Changing a minibinder against a PTS EIIB domain

The target was a PTS EIIB type-1 domain-containing protein from Bacillota: MFRFLILKLGLETPGREADDAESKLYSKQEFREKQAAKGENKYVIVAAAYLEGLGGKENIIDVTNCATRLRVSVKDVSLVKPDGFFKEKGAHGLVKNGTALQIIVGLTVPKVREEFEKLVR

The starting binder was a helical minibinder of 76 residues: SNNREAKKARLKAYATAKVKAKVAAKAAAGGDDDDVEERMQAILDEVYEYIDDQVDENPDIEDEEILRPIDEYLSL

Structure prediction before any mutation:
């Protein structure tokens, strides 16, 4: 296992990569940038899909999360799509309690919430 | 630092044992594991990334605060 990838996700320093040999491919640095972009892109896609399923940003009152669940309050629950929509987008399920909803996301929920909040803003 | 990396390794080792135990119990009950290894690897990848992120964000985080969400996740 290469601790280098772990450190890149957490505490990246720009000066570390300046001394790498400049090759035509820039394969090492380009690979890291590509992987980071792929990771963030998937959370944006998932957050956008969940927002669509919840009736769009105008339907959102409040967003929080717990360990594995995105907790969302909505204005009009009739605009919320069925459980199957969310499961198709990778959720484990949807729990409804009036206008309080919980999308069961998993361990990525902090990253999904971050992107979800950007879309609702 | 070395303390942060040691904490990550400890938590990853503990979490890996839990994931493997869960997968082994499922395999014993079901008897077919064609997709199980792929699902296990996906679970491990997600758990490892989560541990790294949590420890990097708060190096003083208590082990239980990381492990409780993992236990909940594995119960899904």
């Amino acid at each position: 296992m290469f601790r280098f990838l772990i450190l890149k996700l957490g505490l990246e320093t720009p000066g570390r990569e300046a001394d790498d040999a400049e090759s035509k491919l820039y394969s090492k640095q380009e690979f890291r940038e590509k992987q980071a972009a792929k990771g963030e892109n998937k959370y944006v896609i998932v957050a956008a899909a969940y927002l669509e399923g919840l009736g769009g940003k105008e339907n959102i009152i409040d967003v929080t999360n717990c360990a594995t669940r995105l907790r969302v309050s909505v204005k009009d629950v009739s605009l919320v799509k069925p459980d199957g929509f969310f499961k198709e987008k990778g959720a484990h399920g949807l729990v409804k309690n009036g206008t309080a909803l919980q999308i069961i996301v998993g361990l990525t929920v902090p990253k999904v919430r971050e992107e979800f909040e950007k879309l609702v803003r | 630092s070395n303390n942060r990396e040691a904490k990550k390794a400890r938590l990853k080792a503990y979490a890996t044992a839990k994931v493997k135990a869960k997968v082994a119990a499922k395999a014993a009950a079901g008897g077919d594991d064609d997709d199980v290894e792929e699902r296990m690897q996906a679970i491990l990848d997600e758990v490892y990334e989560y541990i790294d992120d949590q420890v990097d964000e708060n190096p003083d985080i208590e082990d239980e605060e990381i492990l409780r969400p993992i236990d909940e996740y594995l119960s899904l």

The site comprised target loop residues A67, T68, G106 and L107, strand residues H92 and I104, and a helix bearing T108, P110 and K111. From the binder's second helix, E46, V47 and Y50 gathered around target L107, while D53 formed a salt bridge with target K111. From its third helix, I70 and Y73 also met target L107, P69 touched target A67, and E72 hydrogen-bonded to target T68. The binder's terminal L76 rested on target H92 and I104. All structures and outcomes described here were computed rather than measured.

The first mutant, E49T+D52L+E72S, was far inferior by the score to the parent sequence, meaning the best design so far. Binder E49 and D52, in the second helix, had made little target contact, whereas E72 had engaged target A67 and T68. Serine may be too short for that role, but the changes came together and the model could not place the mutant reliably.

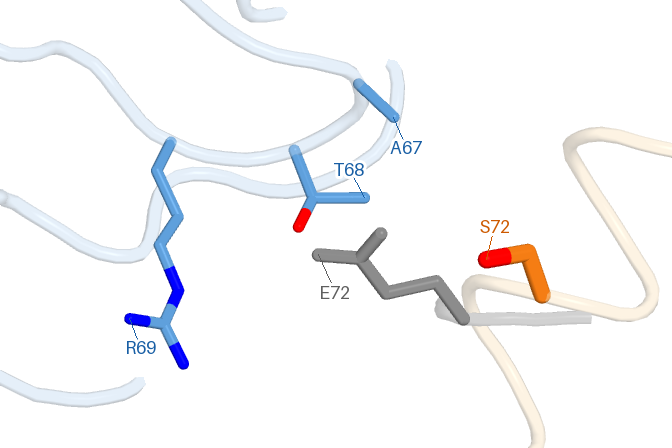
Binder change E72S is shown with the old side chain gray, the new one orange, and target A67, T68 and R69 blue. Here and below, any dashes link polar atoms that lie close in one sampled model; the discussion ignores those that don't recur across predictions.

V47R was much less likely to bind, by the model. Valine had lain against target L107, and with arginine no dependable complex emerged. A long, charged side chain probably fits poorly beside that leucine.

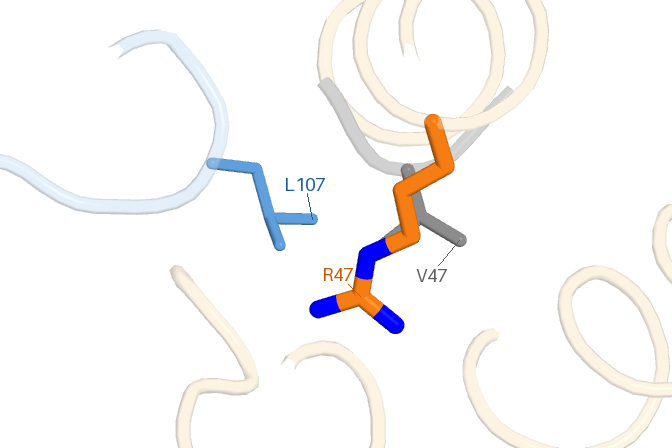
Binder change V47R is shown beside target L107.

With E46I, the modelled interface improved, and this mutant became the parent sequence. Glutamate had touched target L107 and T108 and hydrogen-bonded to the L107 backbone. Isoleucine kept the packing without the bond, although binder I70 loosened from target L107. A nonpolar side chain may suit this spot because it avoids the cost of stripping water from a charge.

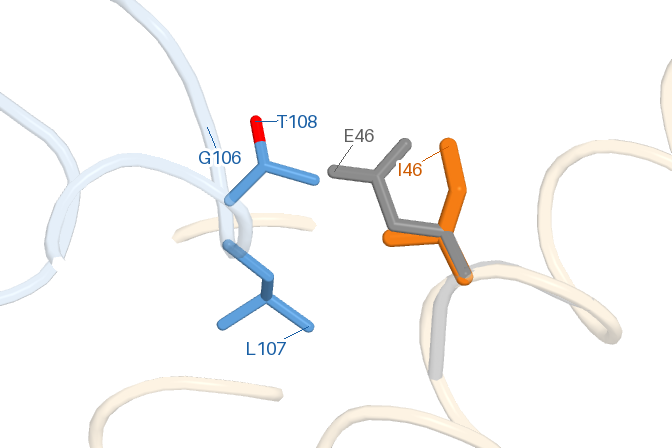
Binder change E46I is shown with target G106, L107 and T108.

Y50V+I70M+L76Q made the modelled interface deteriorate sharply, leaving the binder's position uncertain. Binder Y50 had covered target L107, I70 had grazed it, and L76 had sat on target H92 and I104. Losing the ring or making the terminal residue polar could each have weakened hydrophobic packing.

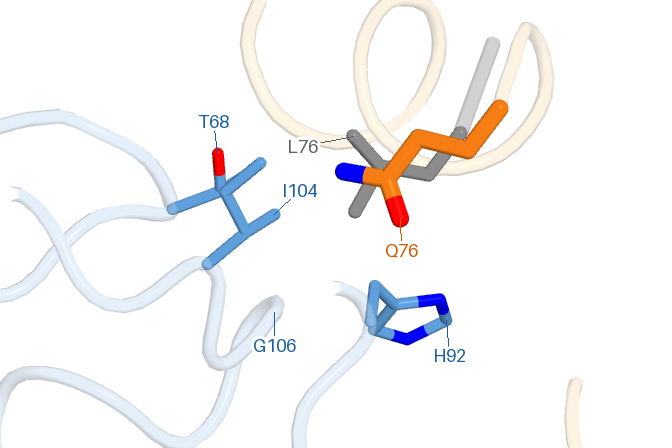
Binder change L76Q is overlaid on the parent's pose near target T68, H92, I104 and G106.

V47T was about level by the score and was not kept. Valine only brushed target L107 in this parent, while threonine packed against it. Their similar size and branching may explain why a hydroxyl was tolerated.

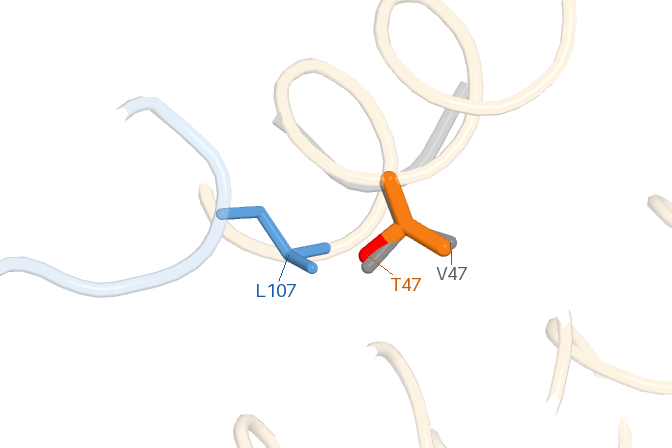
Binder change V47T is shown next to target L107.

By the model, E72N was far less likely to bind. Glutamate had leaned on target T68 and hydrogen-bonded to it, and the mutant had no trustworthy placement. This single change suggests that glutamate's reach, its charge or both mattered.

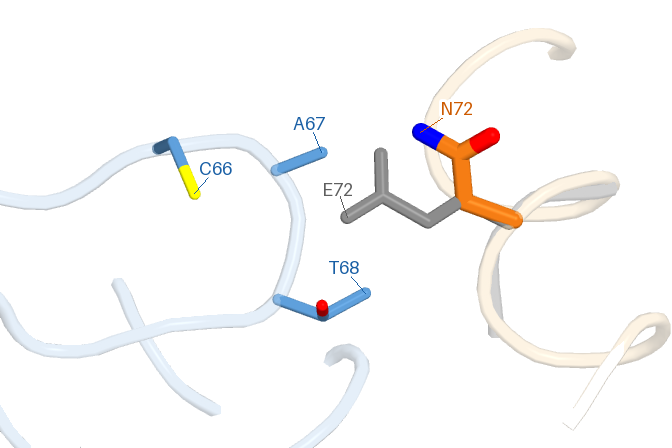
Binder change E72N is overlaid on the parent's pose near target C66, A67 and T68.

Y50E+I70L+L76K proved greatly inferior by the score. Charges replaced binder Y50, which had met target L107, and binder L76, which had met target H92 and I104. That seems more disruptive than the conservative swap at position 70, though the predicted complex was too uncertain to show the new contacts.

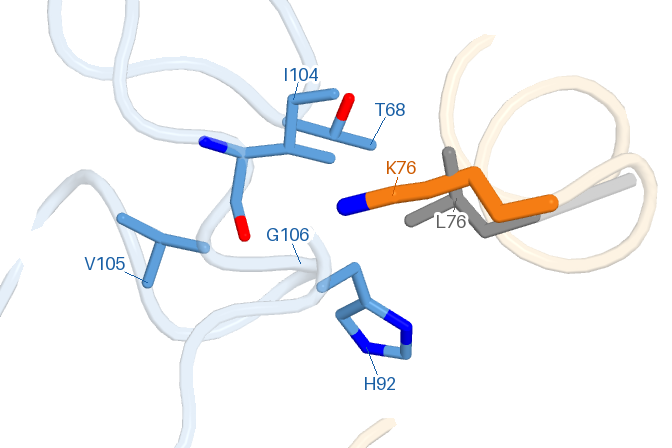
Binder change L76K is overlaid on the parent's pose near target T68, H92 and I104.

The modelled interface deteriorated severely with Y50V+P69L+Y73D. This removed both tyrosines from around target L107 and replaced the proline beside target A67, and no convincing arrangement remained. Lost aromatic cover is a plausible cause, but no one change can be singled out.

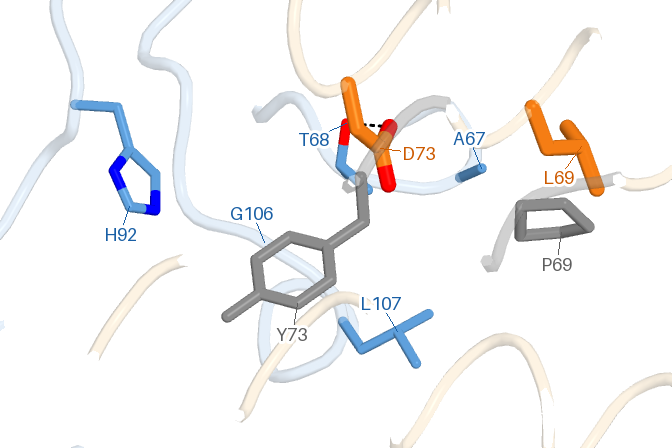
Binder changes Y73D and P69L are shown with target A67, T68, H92, G106 and L107.

E5R+E57K+P69A was superior by the score, and all three changes were carried forward. Binder positions 5 and 57, in the first and second helices, had no lasting target contact before or after. Proline had packed against target A67, whereas alanine only skimmed target A67, T68 and L107, and binder I46 eased away from L107. The contacts do not explain the gain; alanine's preference for helices or the altered overall charge may have contributed.

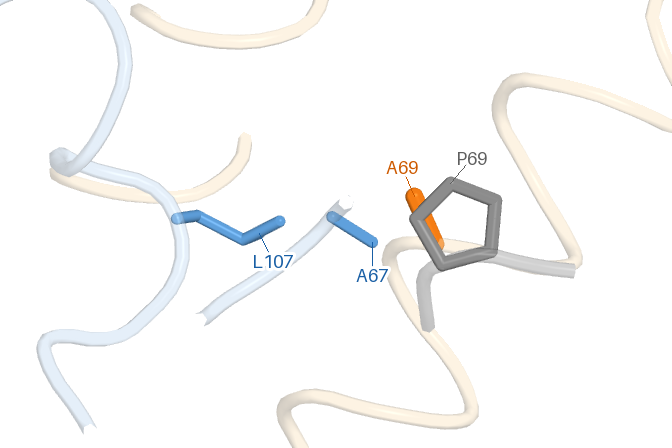
Binder change P69A is shown with target A67 and L107.

A69D+E72K+L76D left the binder much less likely to bind, by the model, which could not settle on a complex. The changes put an acid near target A67, reversed the charge facing target T68, and replaced the leucine on target H92 and I104 with another acid. Any of these could have been costly.

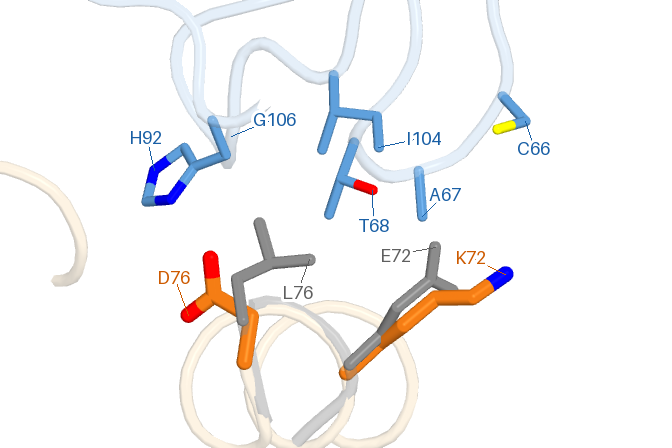
Binder changes L76D and E72K are overlaid on the parent's pose near target A67, T68, H92 and I104.

Y73W was far inferior by the score. Tryptophan touched target G106 and L107 just as tyrosine had, but the binder moved on the target. The larger ring probably could not fit the original arrangement.

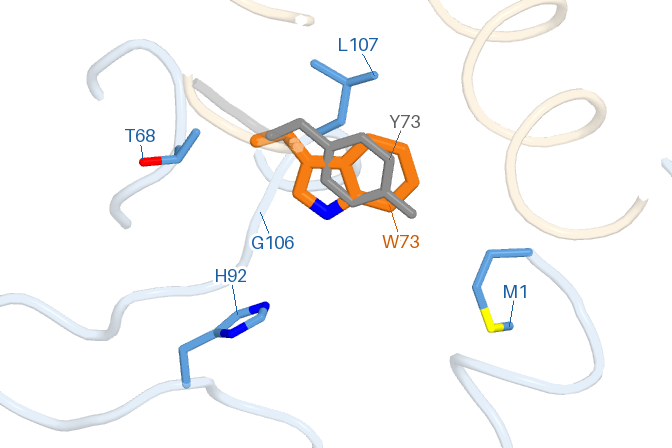
Binder change Y73W is shown near target H92, G106 and L107, with the old binder overlaid on the new pose.

With V47F, the modelled interface deteriorated greatly. Valine had made only light contact with target L107, yet phenylalanine left the binder without a reliable position. Together with the arginine and threonine results, this suggests room for only a small side chain.

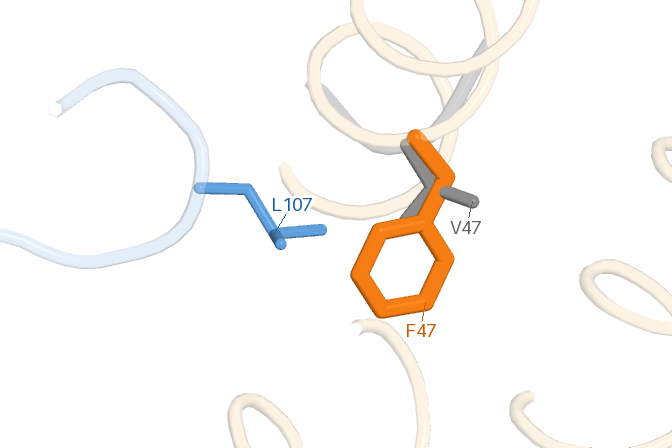
Binder change V47F is overlaid on the parent's pose beside target L107.

D34E+I46E+A69P was less likely to bind, by the model. Binder loop position 34 still had no stable target contact. Binder E46 regained its hydrogen bond to the backbone of target L107, P69 again met target A67, and V47 packed against target L107. More contacts therefore did not guarantee a better prediction.

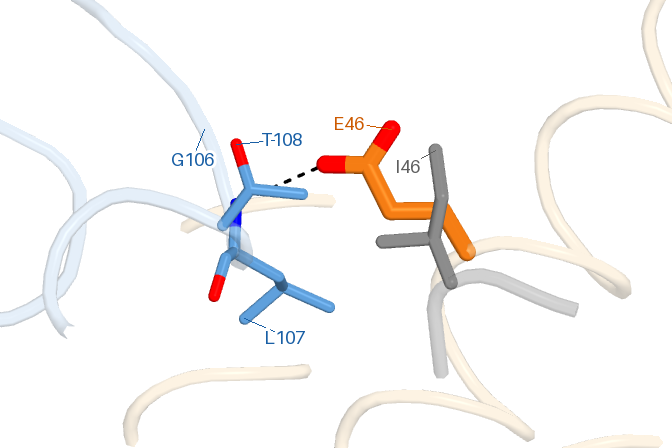
Binder change I46E is shown with target G106, L107 and T108.

By the score, E49Y+Y50K+E72D was greatly inferior. In the parent sequence, binder E49 now hydrogen-bonded to target Y43 and formed a salt bridge with target K111. The mutant removed that acid, exchanged the ring on target L107 for lysine, and shortened the acid facing target T68. Its placement was too doubtful to reveal which mattered.

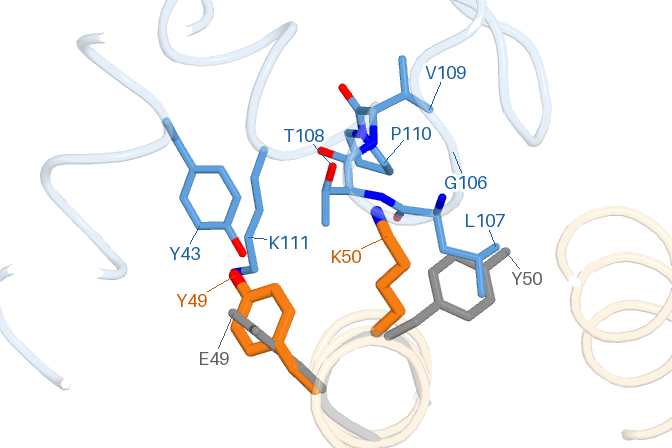
Binder changes E49Y and Y50K are overlaid on the parent's pose near target Y43, L107, P110 and K111.

I46D+D53A+E72F was far less likely to bind, by the model, and gave no credible complex. Binder I46 had lightly touched target L107 and T108, and D53 had grazed target K111. Phenylalanine cannot reproduce E72's hydrogen bond to target T68, which offers one explanation, though the other changes may have added to the loss.

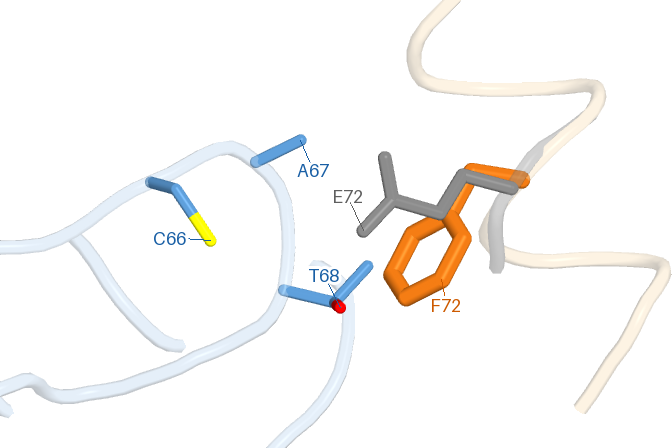
Binder change E72F is overlaid on the parent's pose near target C66, A67 and T68.

E49T+E72D+L76M caused the modelled interface to deteriorate steeply. Threonine lost the bonds to target Y43 and K111, aspartate kept the hydrogen bond to target T68 without the packing, and methionine spread across target T68, H92, I104 and G106. The binder also shifted, so these contacts may have come at the expense of the overall fit.

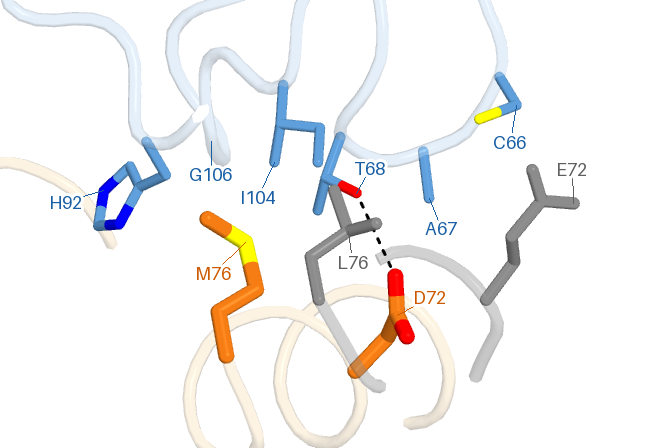
Binder changes L76M and E72D are shown with target T68, H92, I104 and G106.

E49D+D60N+I70V was more likely to bind, by the model, and became the parent sequence. Binder D49 gave up glutamate's bonds to target Y43 and K111, retaining only a glancing contact with K111. Binder loop position 60 stayed out of steady contact, and V70 brushed target L107 as isoleucine had. The contacts do not account for the improvement, but the bonds made by E49 were evidently dispensable here.

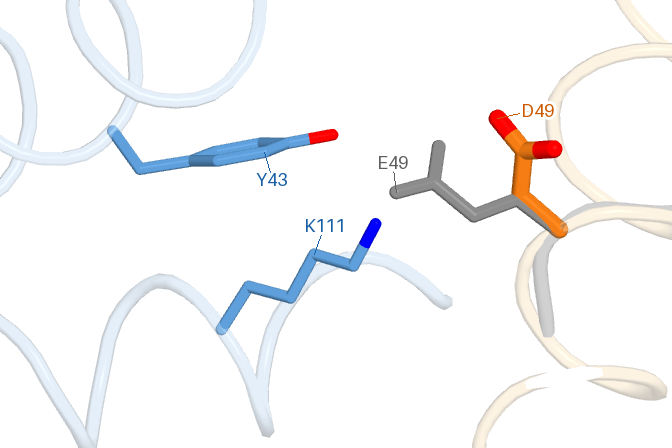
Binder change E49D is shown with target Y43 and K111.

A69P alone was inferior by the score. Proline restored packing against target A67 and binder I46 closed on target L107, but binder L76 lost a contact it had with target T68. This isolated a preference for alanine, perhaps because proline's rigid backbone alters how the third helix lies.

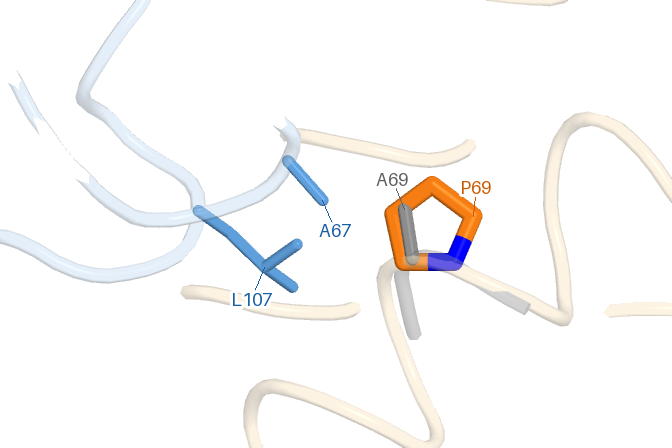
Binder change A69P is shown with target A67 and L107.

The best design carried E5R+E46I+E49D+E57K+D60N+P69A+I70V. It was far superior to the start by the score, and its interface was predicted with confidence.

Its sequence was: SNNRRAKKARLKAYATAKVKAKVAAKAAAGGDDDDVEERMQAILDIVYDYIDDQVDKNPNIEDEEILRAVDEYLSL

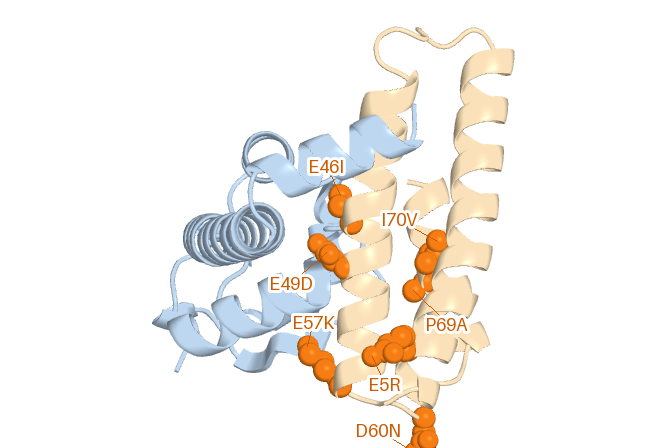
The whole final complex is shown with the target pale blue, the binder pale orange, and side chains that differ from the start as orange spheres.

Against this target, the predictions favored a binder with Y50 and Y73 around target L107, E72 hydrogen-bonded to target T68, L76 on target T68, H92 and I104, and D53 paired with target K111. Single changes supported glutamate at 72 and tyrosine at 73, while the case for an aromatic ring at 50, an acid at 53 and leucine at 76 rested on contacts and combined changes. Around this core, they favored nonpolar isoleucine over glutamate at binder position 46, a small branched side chain at 47, and alanine over proline at 69. They disfavored bulk at 47, a larger ring at 73, and every mutant that replaced Y50, E72 or L76.